# Reshaping a nanobody against a thiamine-binding protein

The target is the thiamine-binding protein from Oceanidesulfovibrio.

Target sequence: MSVILNISIFPLDKGENLGEYVARAMNVIKASGLPYVMGPMGTAIEGASVQEVLELAARCYAELEPDCERVYMMMNVDARKGRTEGLRTKVESVQAKMAGGTA

Starting nanobody, numbered sequentially: EVQLVESGGGLVQPGGSLRLSCAASGVTFNVFLMGWFRQAPGKGREFVATHVLLGGVWRTNYADSVKGRFTISRDNAGNSVYLQMNSLRAEDTAVYYCLFMREPGPDSPGPGEYWGQGTQVTVSS

Folding the sequences together gives this model.
Amino acid sequence: MSVILNISIFPLDKGENLGEYVARAMNVIKASGLPYVMGPMGTAIEGASVQEVLELAARCYAELEPDCERVYMMMNVDARKGRTEGLRTKVESVQAKMAGGTA
Amino acid sequence: EVQLVESGGGLVQPGGSLRLSCAASGVTFNVFLMGWFRQAPGKGREFVATHVLLGGVWRTNYADSVKGRFTISRDNAGNSVYLQMNSLRAEDTAVYYCLFMREPGPDSPGPGEYWGQGTQVTVSS
Repeated sequence: MSVILNISIFPLDKGENLGEYVARAMNVIKASGLPYVMGPMGTAIEGASVQEVLELAARCYAELEPDCERVYMMMNVDARKGRTEGLRTKVESVQAKMAGGTA
Repeated sequence: EVQLVESGGGLVQPGGSLRLSCAASGVTFNVFLMGWFRQAPGKGREFVATHVLLGGVWRTNYADSVKGRFTISRDNAGNSVYLQMNSLRAEDTAVYYCLFMREPGPDSPGPGEYWGQGTQVTVSS
């Protein structure tokens, strides 16, 4: 079972000073030990169950809640039975199809 | 309320060993993560090793650069975390920070991320 969560989380009440808050939330992800990929539109995280990736997302929110008046959090979840290493294989599958298409 | 005190840093030759300790003072409710980060001069804080409770089980994670040389451990009470550092290299020179994270609760209203003051590890011949 592979579950990929893409998460983007940040406060709406901090103006230009987002970096410290985003960093606190990202420390939760980095320290979790789950595979992750940071991107410009959010961070993709892979877990073994929907429950555990949502648990991690809730911890990211909880880091910001006490000192942020308003937090924006976007999440997308893709769960697939029989998949392992989904972050790596999903990219490699697209790359293989692009190469086949150009051949 | 919760304070973390690191100890065990120092100067050591390449190939040597050190054992870092981090003791939490106060009551540590709902802790789900204990671990170590490090920061070399001019660089950002880097993940080293953690114990994390996720999906109902405790997991242990290491940065690739320290696997096989460093071992994280904790006492049974959960108030202390340790880092055994063996086969030290010059690139391990950094300030090492202890990190605890806890779940929020009615008795824990503030942010759940607690950092220690840091302990210097210097690997030099």

All structures and outcomes here are computed predictions, not measurements.

## Mutant 1

How does L33V + L54R + G105I + P106R compare with the starting design? It probably performs better, and becomes the incumbent, the design that later swaps build on. In CDR2, Arg54 keeps leucine's contacts with target Leu34 and Glu52, adding a salt bridge to that glutamate and a hydrogen bond to the target's Ser32 backbone. CDR1's Val33 still meets target Ala31, while CDR3's Ile105 and Arg106 find no steady partner. The charge pairing may help, but no swap is isolated.

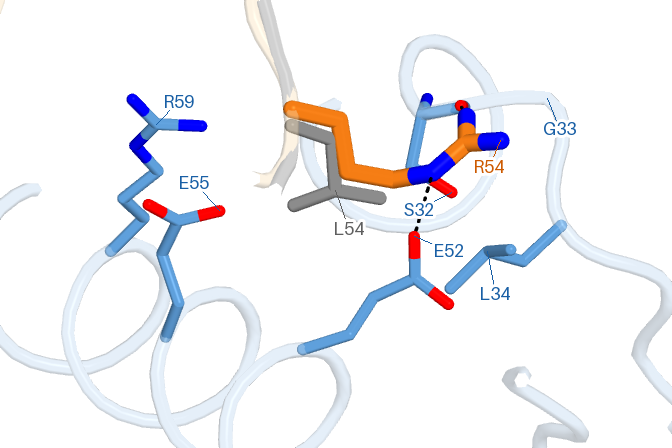
L54R near target Ser32, Leu34 and Glu52, with the old side chain gray, the new orange and the target blue. Each close-up shows one of several predicted models, with close polar atoms joined by dashes; only those that persist from model to model count as bonds in the text.

## Mutant 2

Does V52I + R54L + P104R improve the fit? Yes, predicted binding improves, and this becomes the incumbent. The pose shifts. Where Pro104 lay against target Arg59 and Ala62, Arg104 forms a salt bridge with target Glu63, despite the target's positive Arg24 nearby. Leu54 trades arginine's bonds for packing against target Glu55 and Leu56, and Ile52 stays on target Ser32. The Glu52 bridge thus seems dispensable.

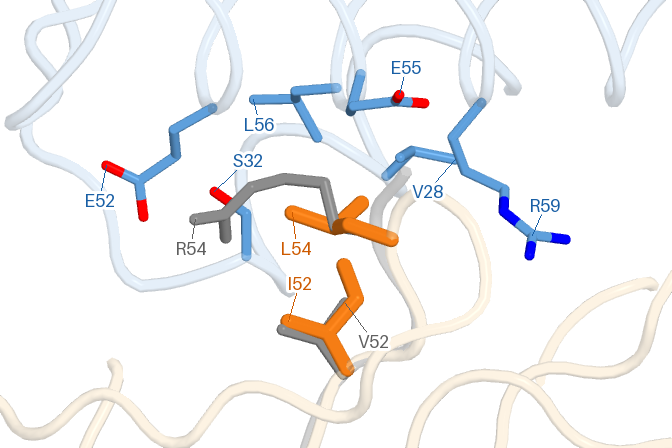
R54L + V52I near target Ser32, Glu55 and Leu56, with the old binder laid onto the new pose.

## Mutant 3

What's the verdict on F29S + V33L + R106P? Unfavourable, with weaker predicted binding. Proline cannot keep Arg106's salt bridge to target Glu69, and Arg104 loses its bridge too, plausibly explaining the decline. In CDR1, Leu33 still meets target Ala31, and position 29 remains without a steady contact.

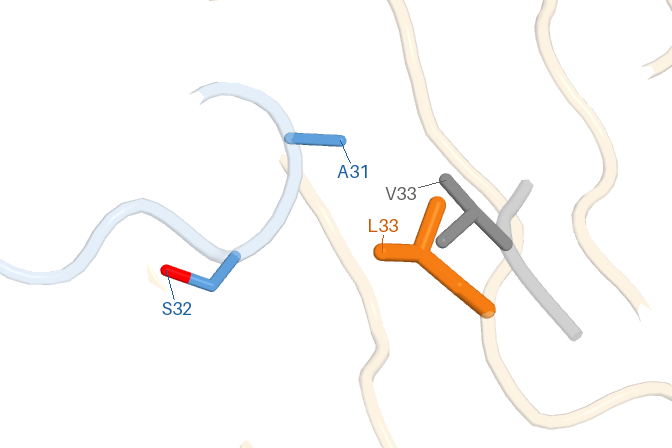
V33L beside target Ala31 and Ser32.

## Mutant 4

How does G55K + R104Q + R106E compare with the incumbent? It probably falls far short, and no reliable pose emerges. The swaps remove both arginines that paired with target Glu63 and Glu69, and Glu106 may repel this acidic patch. Lys55 also adds bulk to CDR2.

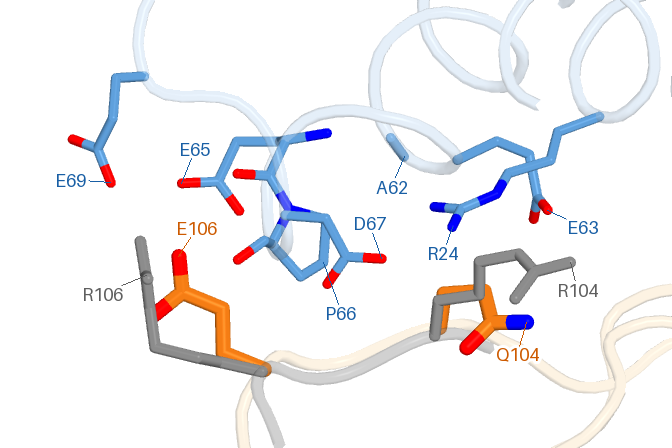
R104Q + R106E laid onto the earlier pose, near target Glu63, Glu65 and Glu69.

## Mutant 5

Does L54I + R104S + E113K improve complementarity? No, predicted binding worsens sharply, leaving the binder's placement uncertain. Serine cannot reproduce Arg104's salt bridge, Lys113 reverses the charge of a CDR3 residue that hydrogen-bonded to target Asn27, and Ile54 reshapes a packing side chain. Any of these could contribute.

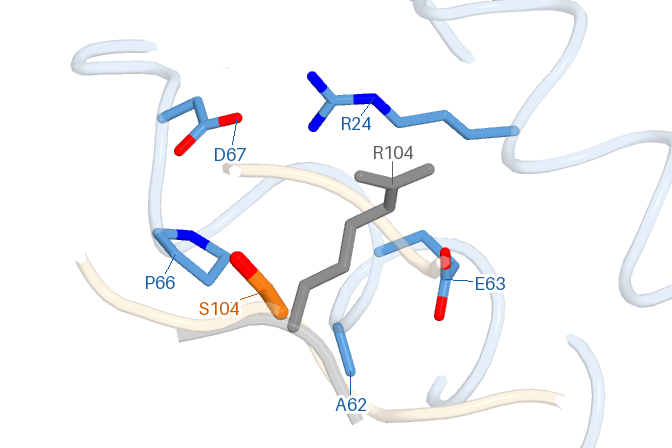
R104S laid onto the earlier pose, near target Arg24 and Glu63.

## Mutant 6

What's the verdict on I105G + R106S + D107S? Unfavourable, with much weaker binding expected. Ser106 hydrogen-bonds to target Glu65, apparently a poor exchange for arginine's bridge to Glu69. Gly105, like isoleucine, only grazes the target but may loosen CDR3. Position 107 has no steady partner either way.

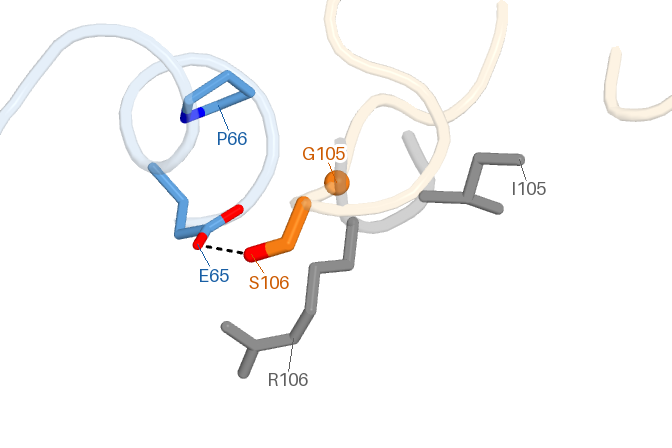
R106S + I105G near target Glu65 and Pro66, with the old binder laid onto the new pose.

## Mutant 7

How does L53E + G55N + I105V fare against the incumbent? It probably does far worse, with no dependable pose to inspect. Leu53's backbone had hydrogen-bonded to target Arg59, while Gly55 and Ile105 only brushed the target. Adding a charge and losing glycine's flexibility may disturb CDR2.

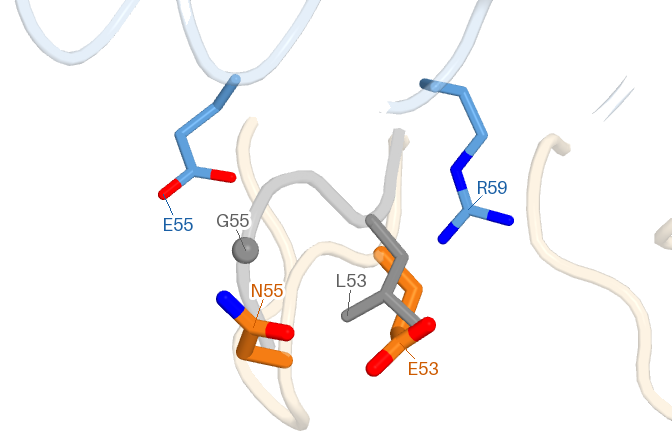
G55N + L53E laid onto the earlier pose, near target Glu55 and Arg59.

## Mutant 8

Does T50G + I52A + L53K + I105V improve the fit? No, modelled binding is much weaker, and the pose shifts. Glycine lacks Thr50's hydroxyl, and the hydrogen bond to the target's Ala31 backbone disappears. Ala52 still reaches target Ser32, but Lys53 loses the backbone bond to target Arg59, and Val105 has no steady contact. CDR2 appears less well anchored.

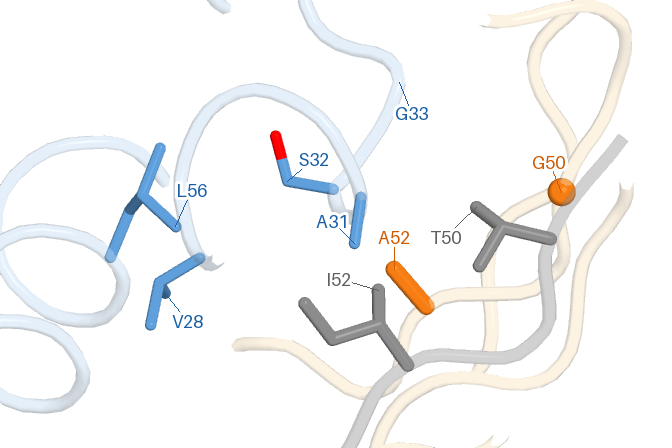
I52A + T50G near target Ala31 and Ser32.

## Mutant 9

What's the verdict on L53G + G55S + M101G? Strongly unfavourable for predicted binding, with no trustworthy pose. Gly101 removes the CDR3 methionine that lay against target Asn27 and Val28, possibly leaving a gap. The other swaps may change how CDR2 bends.

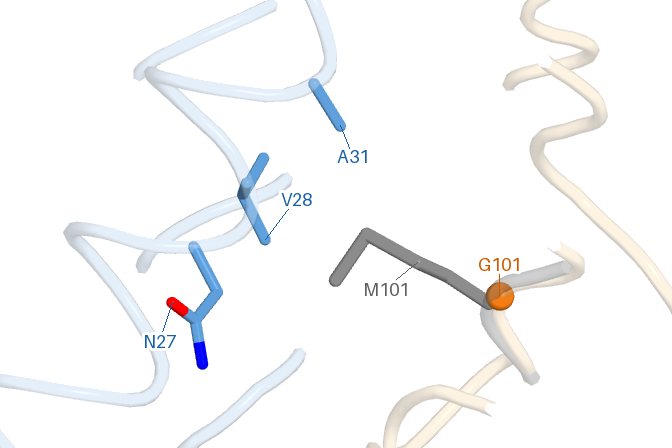
M101G laid onto the earlier pose, near target Asn27, Val28 and Ala31.

## Mutant 10

How does T50S + G55P + R106I + E113D compare with the incumbent? It probably underperforms badly, and its placement is unresolved. Ser50 drops a methyl group beside target Ala31, and Asp113 has less reach toward target Asn27. Proline constrains CDR2, while Ile106 cannot form a salt bridge. These effects cannot be separated.

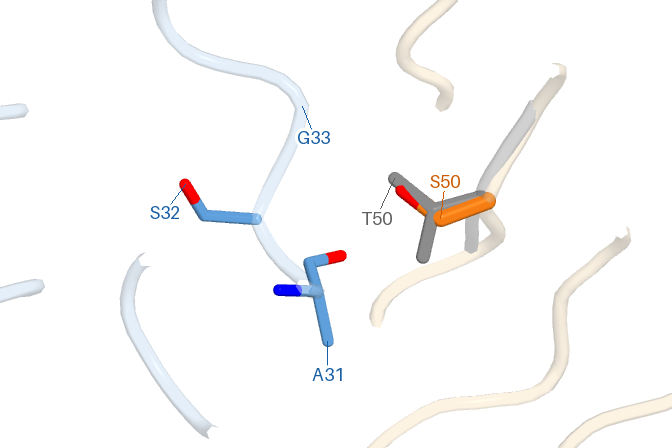
T50S laid onto the earlier pose, near target Ala31, Ser32 and Gly33.

## Mutant 11

Does I52L + L53R + R104Y + R106K improve complementarity? No, predicted binding worsens greatly. In a shifted pose, Tyr104 rests on target Ala62 instead of pairing with Glu63, and Lys106, though still positive, finds no steady partner. Leu52 adds contact with target Leu34, but Arg53 loses the backbone bond to target Arg59. The added packing seems unable to replace the lost bonds.

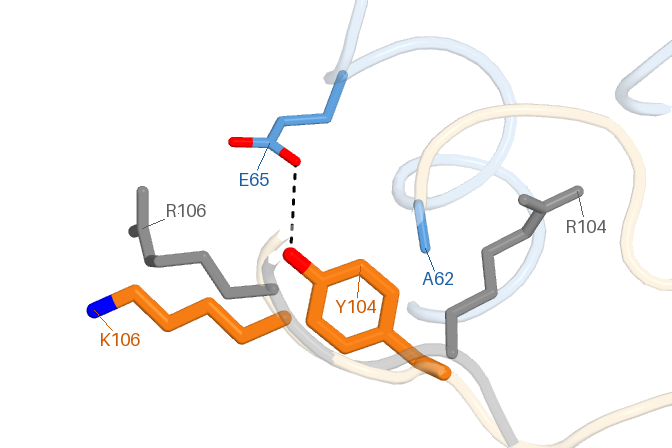
R104Y + R106K near target Ala62 and Glu65, with the old binder laid onto the new pose.

## Mutant 12

What's the verdict on V33L + I105G + R106S? Unfavourable, with weaker binding expected. Leu33 keeps its contact with target Ala31, and Gly105 skims the surface. As in mutant 6, Ser106 trades the bridge to target Glu69 for hydrogen bonds to Glu65, and here Arg104's bridge also goes. This again suggests that the acidic patch favours charged partners.

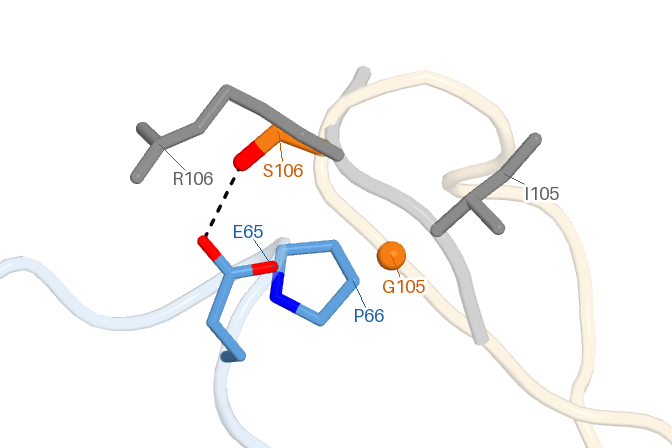
R106S + I105G beside target Glu65 and Pro66, with the old binder laid onto the new pose.

## Mutant 13

How does L54Y + M101I + R104E fare against the incumbent? It probably does much worse, and no convincing pose appears. Glu104 would face target Glu63, turning attraction into likely repulsion. Bulky Tyr54 and branched Ile101 may also fit poorly where leucine and methionine sat.

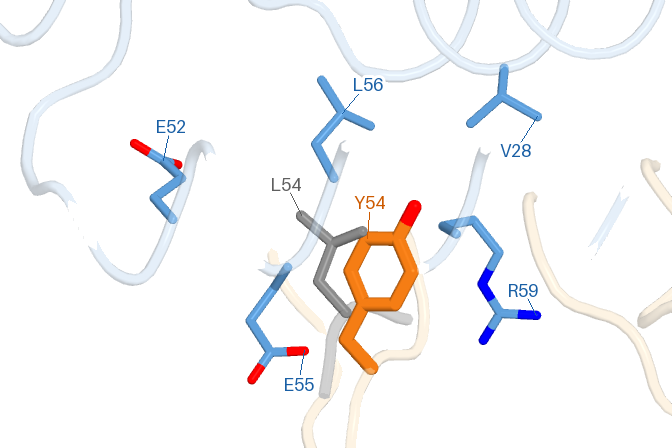
L54Y laid onto the earlier pose, near target Glu55 and Leu56.

## Mutant 14

Does V33L + R106P + D107S improve the fit? No, predicted binding worsens. Leu33 stays against target Ala31, while Pro106 and Ser107 merely brush target Glu65. Losing Arg106's salt bridge is a plausible cause, though V33L accompanies both tests of this proline and may contribute.

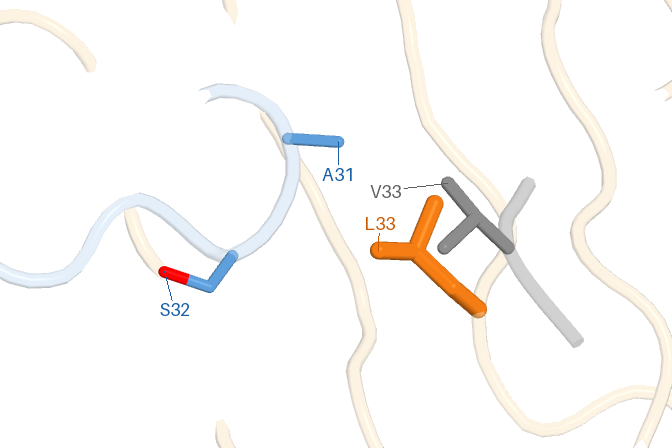
V33L next to target Ala31 and Ser32.

## Mutant 15

What's the verdict on I52R + L54R + R102F + I105Y? Unfavourable, with far weaker predicted binding and no clear pose. Arg102 and Ile105 had made only glancing contacts. Arg54 was tolerated in mutant 1, so crowding by Arg52 near target Ser32, or repulsion between the two new arginines, may matter more.

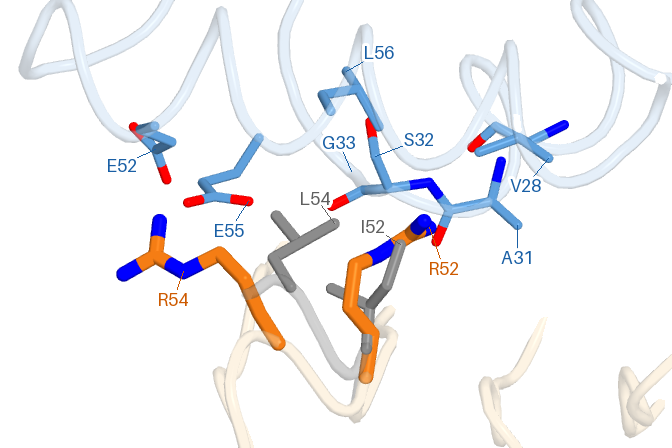
L54R + I52R laid onto the earlier pose, near target Ser32, Glu55 and Leu56.

## Mutant 16

How does F29S + E103A + P111G compare with the incumbent? It probably performs better, and takes its place. In CDR3, Ala103 gives up glutamate's salt bridge to target Arg59, which also loses its bond to the binder's Leu53 backbone but now meets Leu54. The binder's own Arg59 pairs with target Glu55, and Arg104 adds a backbone hydrogen bond to target Glu63. Positions 29 and 111 have no steady contacts before or after. Removing a negative charge near Glu63 may help, but no single swap can take the credit.

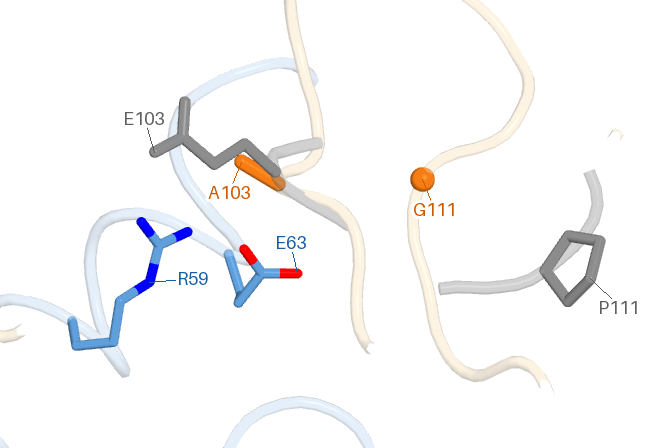
E103A + P111G with target Arg59 and Glu63.

## What this target wants

Mutant 16 is the best design overall, with far better predicted binding than the start. It carries F29S + L33V + V52I + E103A + P104R + G105I + P106R + P111G.

Final sequence: EVQLVESGGGLVQPGGSLRLSCAASGVTSNVFVMGWFRQAPGKGREFVATHILLGGVWRTNYADSVKGRFTISRDNAGNSVYLQMNSLRAEDTAVYYCLFMRARIRDSPGGGEYWGQGTQVTVSS

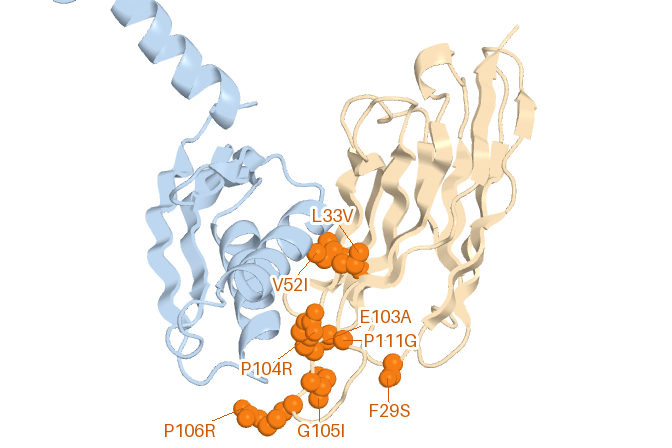
The final complex, with the target pale blue, the binder pale orange and side chains that differ from the start as orange spheres.

The predictions favour close packing and a few hydrogen bonds along the target stretch from Asn27 to Gly33. The binder's Phe32, Val33, Phe37, Phe47, Ile52 and Met101 supply hydrophobic surface. Its Thr50 and Asn61 bond to the target backbone, and its Glu113 bonds to target Asn27.

Along the target's Glu55 to Pro66 stretch, they favour leucine at binder position 54 and arginines facing the acids. Binder Arg59, Arg104 and Arg106 finish paired with target Glu55, Glu63 and Glu65, respectively. Not every salt bridge needs keeping, as the loss of binder Glu103 shows.

The predictions disfavour replacing the binder's Arg104 or Arg106, shortening Thr50, giving Gly55 a side chain, or altering Leu53, Met101 or Glu113. Because every mutant combines several swaps, each of these preferences is an inference from recurring patterns.